Binder design notes: a helical minibinder against an HPt domain

The site on this target poses a mixed problem. Greasy side chains lie beside a cluster of acids, an arginine sits among them, and part of the surface is lined with glycine and alanine, where there is little to grip. A binder has to satisfy all of these at once. The target is an HPt domain-containing protein from an Acidobacteriota bacterium; HPt domains pass phosphoryl groups along bacterial signaling chains through a histidine. Every structure and every change in binding described here was computed, not measured in a lab, so whether any of these designs really binds is unknown.

Target sequence: MRGRKTLDAQALLATVDGDKEFLRRLVDLFFESCPGYLSEMRDSIARGHREGFCKAAHALKGGLGALHADASFDPALQMERIGREGNLAEAGQLQTVLEQELELLRPALTDLAERGAG
Starting binder, 94 residues: SKEIKKLKKQRLRLLRFMKKQAKIKKENNEDLDDDDFEFPDDEELEELSDDEQEFIANNFNKKVDKAVKEMIKKLFKELEEKLKKIKKKKKKNQ

This is the structural model for those sequences.
Amino acid sequence: MRGRKTLDAQALLATVDGDKEFLRRLVDLFFESCPGYLSEMRDSIARGHREGFCKAAHALKGGLGALHADASFDPALQMERIGREGNLAEAGQLQTVLEQELELLRPALTDLAERGAG
Amino acid sequence: SKEIKKLKKQRLRLLRFMKKQAKIKKENNEDLDDDDFEFPDDEELEELSDDEQEFIANNFNKKVDKAVKEMIKKLFKELEEKLKKIKKKKKKNQ
């Protein structure tokens, strides 16, 4: 079982070479895209579109991995697996978990991008 | 100029970020192509022309996840637009 950190701040800062302006822009772009991925996943559950669901979950997982957001990454990975191999009927509860983790992630990323600015 | 130099440094930051994301993808997914192109070090990157840096960015494009690729494409587009505006403003002032 992973440590379930909302954010591995040290790993993320190393990935961006400590560049807080660059990090802030990455964070802005990621959260600009999140509503679209989440909407596509919910629509796909409602319509039974496994391929669309899997593609959106895969994209969100990739972005969370790049941000070292372990707690959000795990449910996104599980949703991708459901899209490939599972029953979409089970995805709704997991998407709720993912959305809760994303709510924790946003302030953590914002704080990290602001705390070392300067 | 200072502004052009700053934007080119930001472009280099983006290229280094792309390299690190490709390494993460390789560690998580061993089904990568056999292309043995090595990403230049930071000093070598600074010596490359604008066209060469764009070429390198395109060669690593397939080695990162789609969502990461889309973020990188947007950032690269923003940087190139800023560079074009500065060059256009500079030409007008001459």

In the starting model, two binder helices covered the site. On helix 1, Arg13, Arg16 and Lys20 faced the target's acids Asp17 and Asp19, while Leu14 and Phe17 lay against its greasy residues, including Phe22. On helix 4, Met71, Lys74 and Leu75 covered the target's Leu29 and Phe30, and Glu78 paired with its Arg25. In each round, one or more replacements were made in the best design so far, called the reference.

The first round combined K6R + A67G. Lys6, on helix 1, had no steady contact with the target, and Ala67, on helix 4, rested against the target's Ala59. The modelled interaction got stronger, and both replacements were carried forward. Arg6 now formed a salt bridge with the target's Glu21, while Gly67 made only light contact with Tyr37, Ala59 and Gly63. The new charge pair may have helped, but the two replacements were not separated.

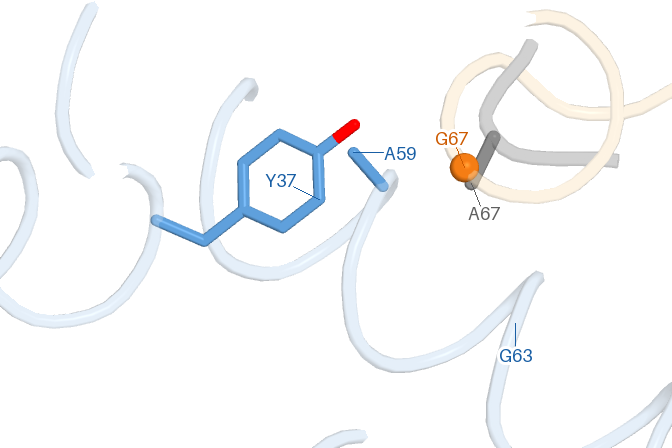
Close-up of A67G, with the old side chain in gray, the new one in orange and the target's Tyr37, Ala59 and Gly63 in blue. The close-ups each come from a single predicted structure, whose polar contacts are dashed; some don't hold up in repeat predictions, and the text doesn't count them.

The next round tried R13Y + M71W. Arg13 paired with the target's Asp17 and Asp19 and lay against Phe22; Met71, on helix 4, covered Leu29 and Phe30. The pair was predicted to weaken binding by a wide margin, and the reference stood. The model no longer placed either new side chain reliably. Tyrosine lacks the positive charge that faced the two acids, and tryptophan is much bulkier than methionine; either could have contributed.

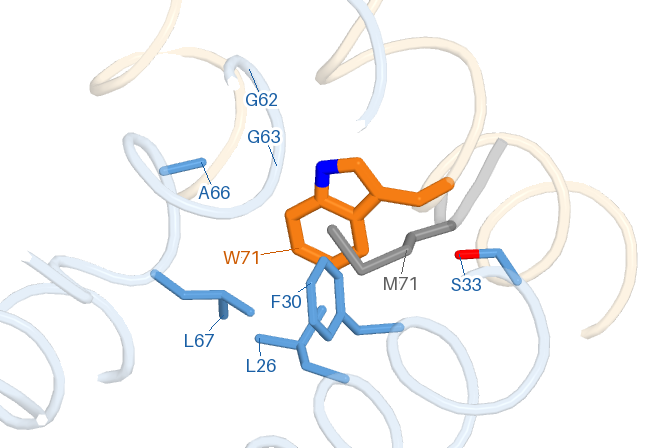
Close-up of M71W with the target's Leu26, Phe30, Ser33, Gly62, Gly63, Ala66 and Leu67.

Then came R13A + L75A + E78A. Besides Arg13, this removed Leu75, which covered the target's Phe22, Arg25 and Leu29, and Glu78, which paired with Arg25. By the score the variant was inferior, and it was dropped. Ala13 kept only its contact with Phe22, and Ala75 and Ala78 grazed Leu29 and Arg25. Losing charge and greasy surface together probably explains the drop, without showing which loss mattered most.

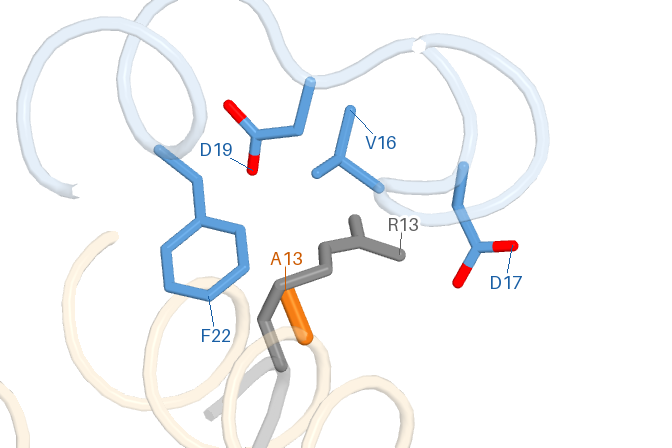
Close-up of R13A with the target's Val16, Asp17, Asp19 and Phe22.

R6Q + R13S + K74M followed. Arg6 was paired with the target's Glu21, Arg13 with Asp17 and Asp19, and Lys74 lay along Leu29. The combination was predicted to be harmless, essentially level with the reference, which was kept. Gln6 made only slight contact with Glu21, Ser13 hydrogen-bonded to Asp19, and Met74 still covered Leu29. Serine's polar group may have made up for part of the lost charge pairing, though the other two replacements could have masked a cost.

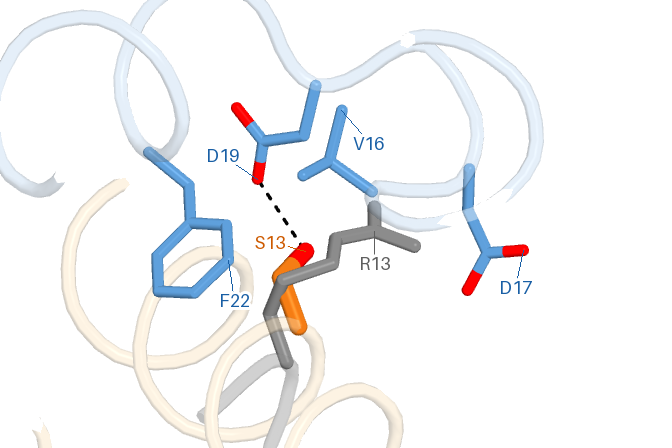
Close-up of R13S with the target's Val16, Asp17, Asp19 and Phe22.

K82E was tested alone. Lys82, near the end of helix 4, had no steady contact with the target. The replacement was expected to enhance affinity, and it was carried forward. Glu82 formed a salt bridge with the target's Arg25, taking over from Glu78, whose own bridge was lost. The likely reason is charge: a negative group suits a neighborhood dominated by an arginine better than a positive one does.

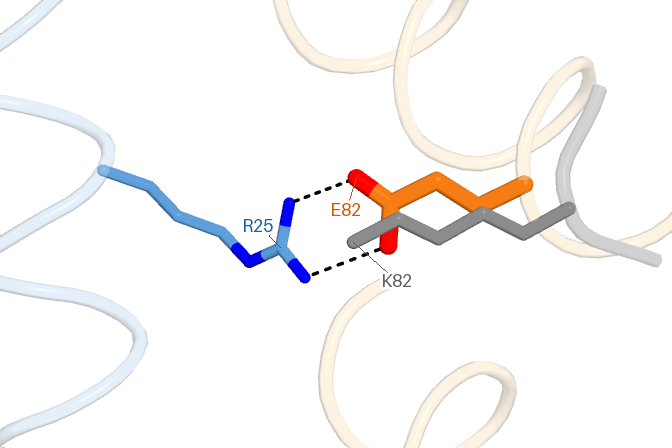
Close-up of K82E with the target's Arg25.

Q10E + F17Q + Q21R changed three positions on helix 1. Gln10 hydrogen-bonded to the target's Asp19 and to the backbone of Phe22, Phe17 sat against Thr15, Phe22 and Leu26, and Gln21 rested on Ala66. The trio was predicted to be very harmful and was not kept. None of the new side chains had a dependable position in the model. A polar glutamine is a poor match for the greasy neighbors of Phe17, but the other two changes may share the blame.

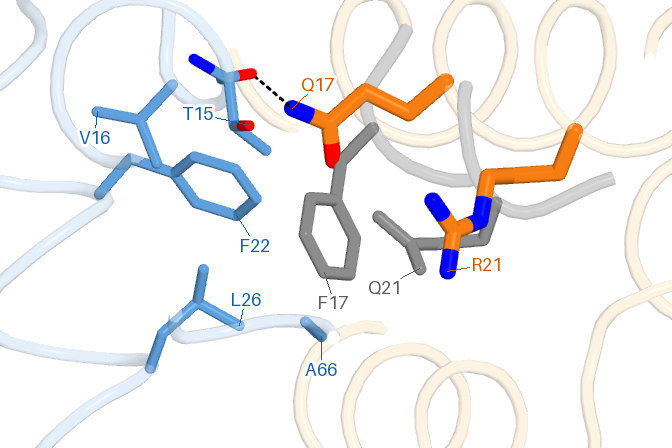
Close-up of F17Q and Q21R with the target's Thr15, Val16, Phe22, Leu26 and Ala66.

A22G + D65P touched the edge of the interface. Ala22, on helix 1, had no steady contact, while Asp65, in the loop before helix 4, hydrogen-bonded to the target's His58. Predicted binding was unchanged, and the reference stayed. Gly22 still made no steady contact, and Pro65 only brushed Gly62. Proline's side chain cannot hydrogen-bond, so the link to His58 went; a new bond from the binder's Glu70 to Tyr37 may have offset it.

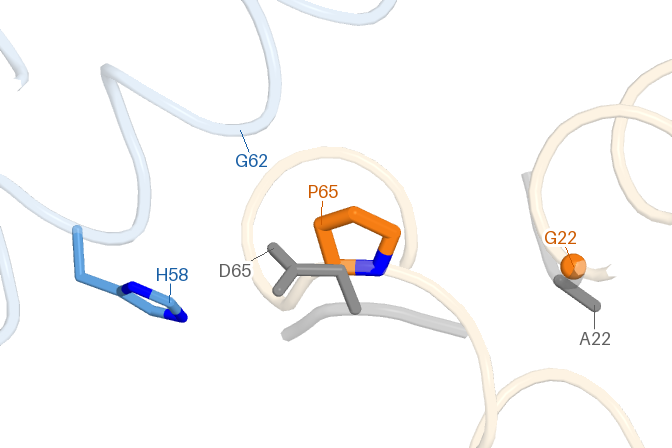
Close-up of D65P and A22G with the target's His58 and Gly62.

In L7E + F17W + L75I, Leu7 had only a slight contact with the target's Arg25, whereas Phe17 and Leu75 both lay against Phe22 and its neighbors. The modelled interaction became much weaker, and the variant was set aside. All three new side chains lacked a reliable placement. Tryptophan is larger than phenylalanine and may not have fitted the same space, but nothing here isolates it.

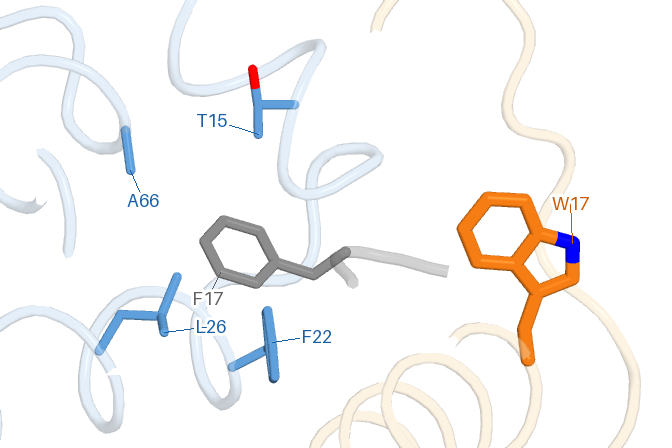
Close-up of F17W, with the variant laid onto the earlier design's pose, and the target's Thr15, Phe22, Leu26 and Ala66.

G67N + E82D returned to helix 4. Gly67 lightly touched the target's His58, Ala59, Gly62 and Gly63, and Glu82 paired with Arg25. Together they were predicted to weaken binding, so neither was adopted. Asn67 actually gained hydrogen bonds to Ser33 and to the backbone of Ala59, and Asp82 kept its salt bridge, but the binder's Val68 and Leu79 lost their contacts with Gly62 and Arg25. The extra bulk at 67 may have disturbed its surroundings.

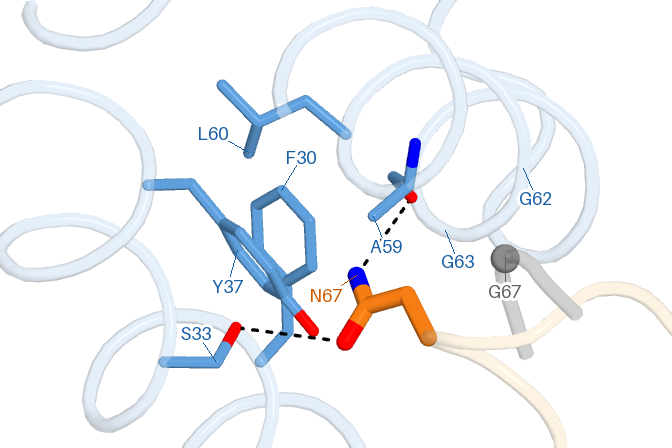
Close-up of G67N with the target's Phe30, Ser33, Tyr37, Ala59, Leu60, Gly62 and Gly63.

R13N tested position 13 by itself, with Arg13 still paired to the target's Asp17 and Asp19 and resting on Phe22. It was expected to reduce affinity, and Arg13 was retained. Asn13 kept a hydrogen bond to Asp19 and its contact with Phe22, but an uncharged side chain cannot form salt bridges with two acids, which is the probable cause.

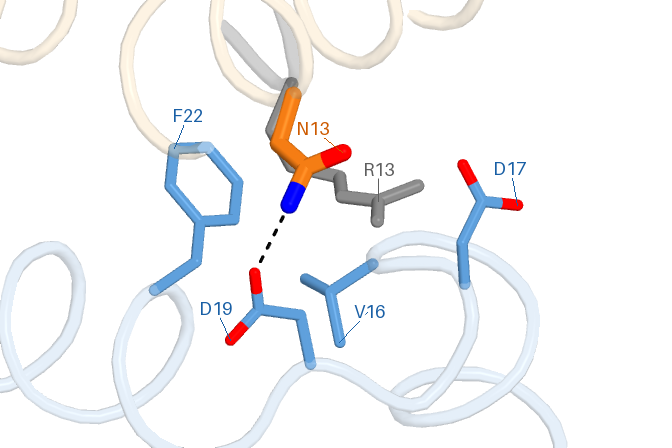
Close-up of R13N with the target's Val16, Asp17, Asp19 and Phe22.

R6E + L79I came next. Arg6 paired with the target's Glu21 while sitting near Arg25, and Leu79 lay against Arg25. The score put this variant below the reference, which did not change. Glu6 now faced Glu21 with the same charge, Ile79 only grazed Arg25, and Gln10 lost its contacts with Asp19, Glu21 and Phe22. Repulsion between the two glutamates is a plausible reason, although L79I was not tested apart.

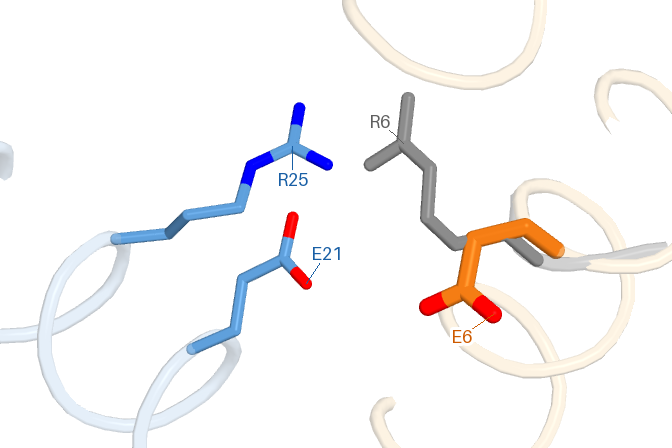
Close-up of R6E with the target's Glu21 and Arg25.

Q10L + R16I + K20R rebuilt one stretch of helix 1. Gln10 hydrogen-bonded to the target's Asp19 and the backbone of Phe22, Arg16 paired with Asp17, and Lys20 paired with Asp17 while hydrogen-bonding to the backbone of Ala14 and Thr15. The set was superior by the score, and all three replacements were carried forward. Leu10 settled on Glu21 and Phe22, Ile16 barely met Asp17, and Arg20 kept the Asp17 bridge. A greasy leucine suits Phe22, which may be part of the gain, but the three were never separated.

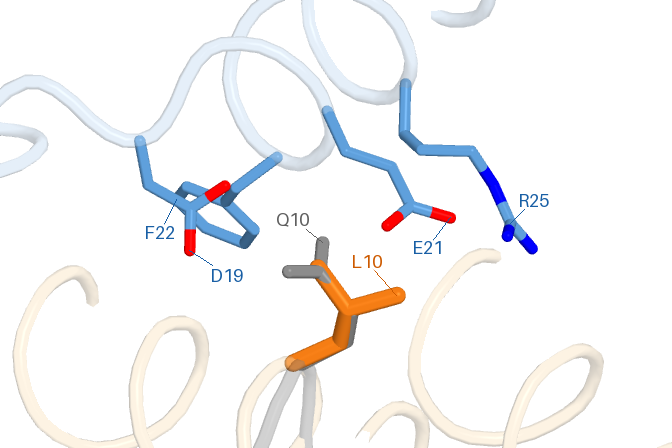
Close-up of Q10L with the target's Asp19, Glu21, Phe22 and Arg25.

E70D was a single replacement on helix 4, where Glu70 had a slight contact with the target's Tyr37. It was predicted to be neutral, and Glu70 stayed. Asp70 gained a hydrogen bond to Tyr37, yet the score did not move, so this bond was probably worth little.

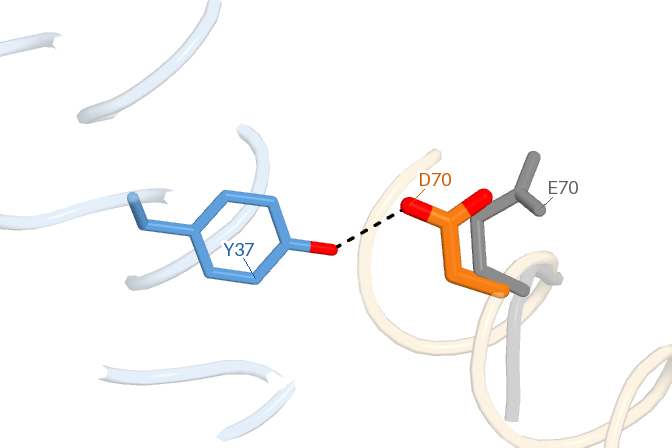
Close-up of E70D with the target's Tyr37.

For Q53S + E78Q, Gln53, on helix 3, had no steady contact, while Glu78 paired with the target's Arg25. The result was a tie, and the reference was kept. Ser53 remained without a steady contact, and Gln78 only skimmed Arg25 and Leu29. The binder's Glu82 still paired with Arg25, which may be why losing the charge at 78 cost so little.

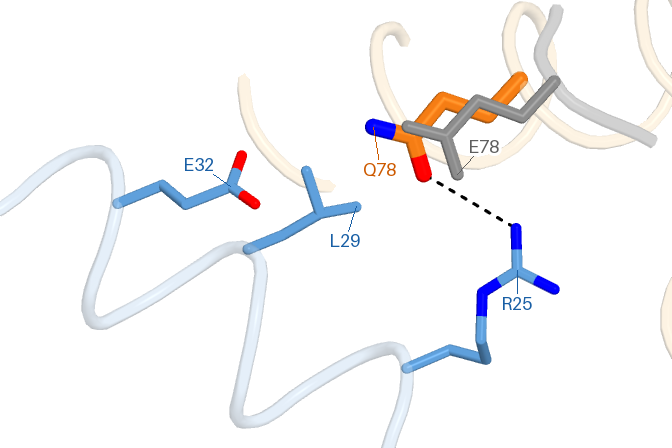
Close-up of E78Q with the target's Arg25, Leu29 and Glu32.

Q21V + K25Y worked further along helix 1. Gln21 rested on the target's Ala66, and Lys25 had no steady contact. The pair was predicted to be severely harmful and was rejected. Yet Val21 still rested on Ala66, and Tyr25 gained a hydrogen bond to the backbone of Gly62. The contacts do not explain this result.

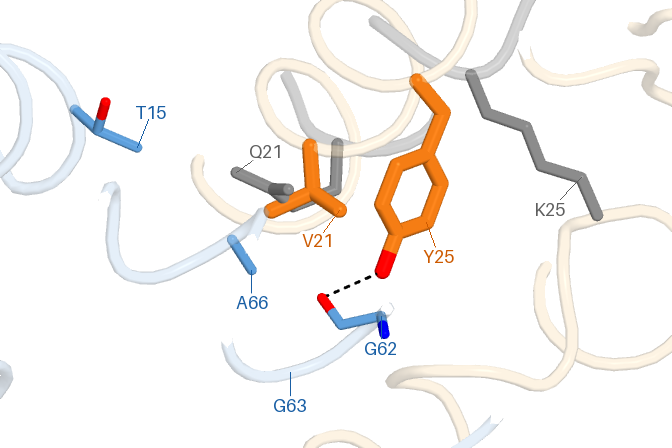
Close-up of Q21V and K25Y with the target's Thr15, Gly62, Gly63 and Ala66.

R20K + F39E paired an interface position with a loop residue. Arg20 bridged the target's Asp17 and hydrogen-bonded to the backbone of Thr15; Phe39 had no steady contact. The modelled interaction got weaker, and neither replacement was adopted. Lys20 kept both links and added a hydrogen bond to the backbone of Ala14, while Glu39 touched nothing steadily. Again, the contacts give no clear reason.

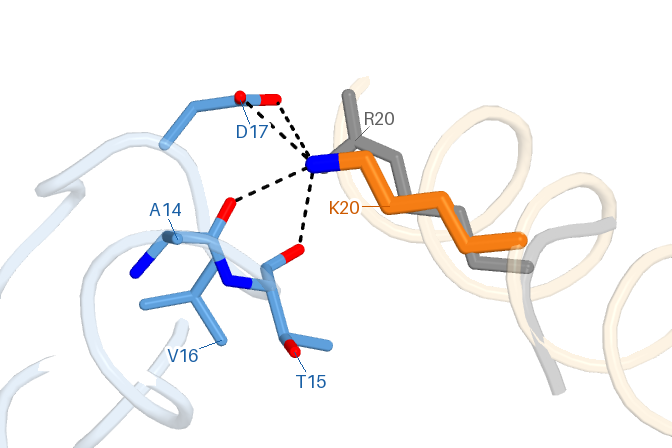
Close-up of R20K with the target's Ala14, Thr15, Val16 and Asp17.

The best design overall was therefore the reference set by Q10L + R16I + K20R. Relative to the start it carries K6R + Q10L + R16I + K20R + A67G + K82E, and its predicted binding is far stronger.

Best design: SKEIKRLKKLRLRLLIFMKRQAKIKKENNEDLDDDDFEFPDDEELEELSDDEQEFIANNFNKKVDKGVKEMIKKLFKELEEELKKIKKKKKKNQ

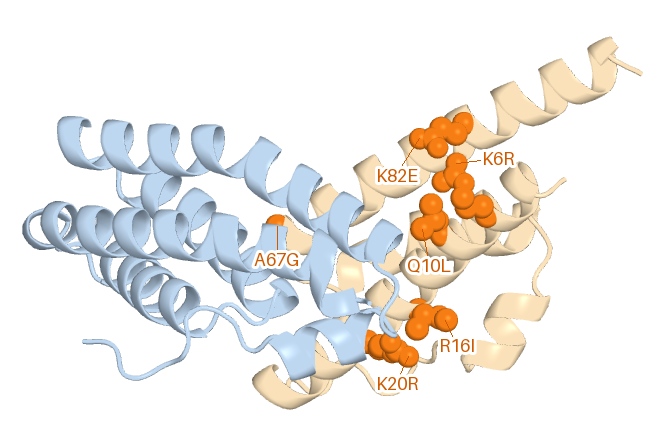
The whole final complex, with the target in pale blue, the binder in pale orange and the side chains that differ from the start as orange spheres.

What the predictions favor against this target is a binder that matches charge along the edges and stays greasy in the middle. Position 13 does best with arginine facing the target's Asp17 and Asp19: asparagine alone was worse, and serine broke even only in company. A positive residue at 20 also meets Asp17, with arginine tentatively ahead of lysine. At 6, arginine suits Glu21, and glutamate there looks unwise. Near Arg25, glutamate at 82 has the clearest support; the charge at 78 seems less critical while 82 is in place.

Around the target's Phe22, Leu26 and Leu29, the models favor phenylalanine at 17 and leucine at 75, and leucine at 10 came with a gain. Polar or larger replacements at 17 appeared only in variants that fared badly. Methionine at 71 is the safer choice over tryptophan, and glycine at 67 over asparagine, beside the small residues of the target. Gln21 is best left alone, although the reason is unclear. Most of these lessons rest on replacements made together; only R13N, K82E and E70D were tested singly.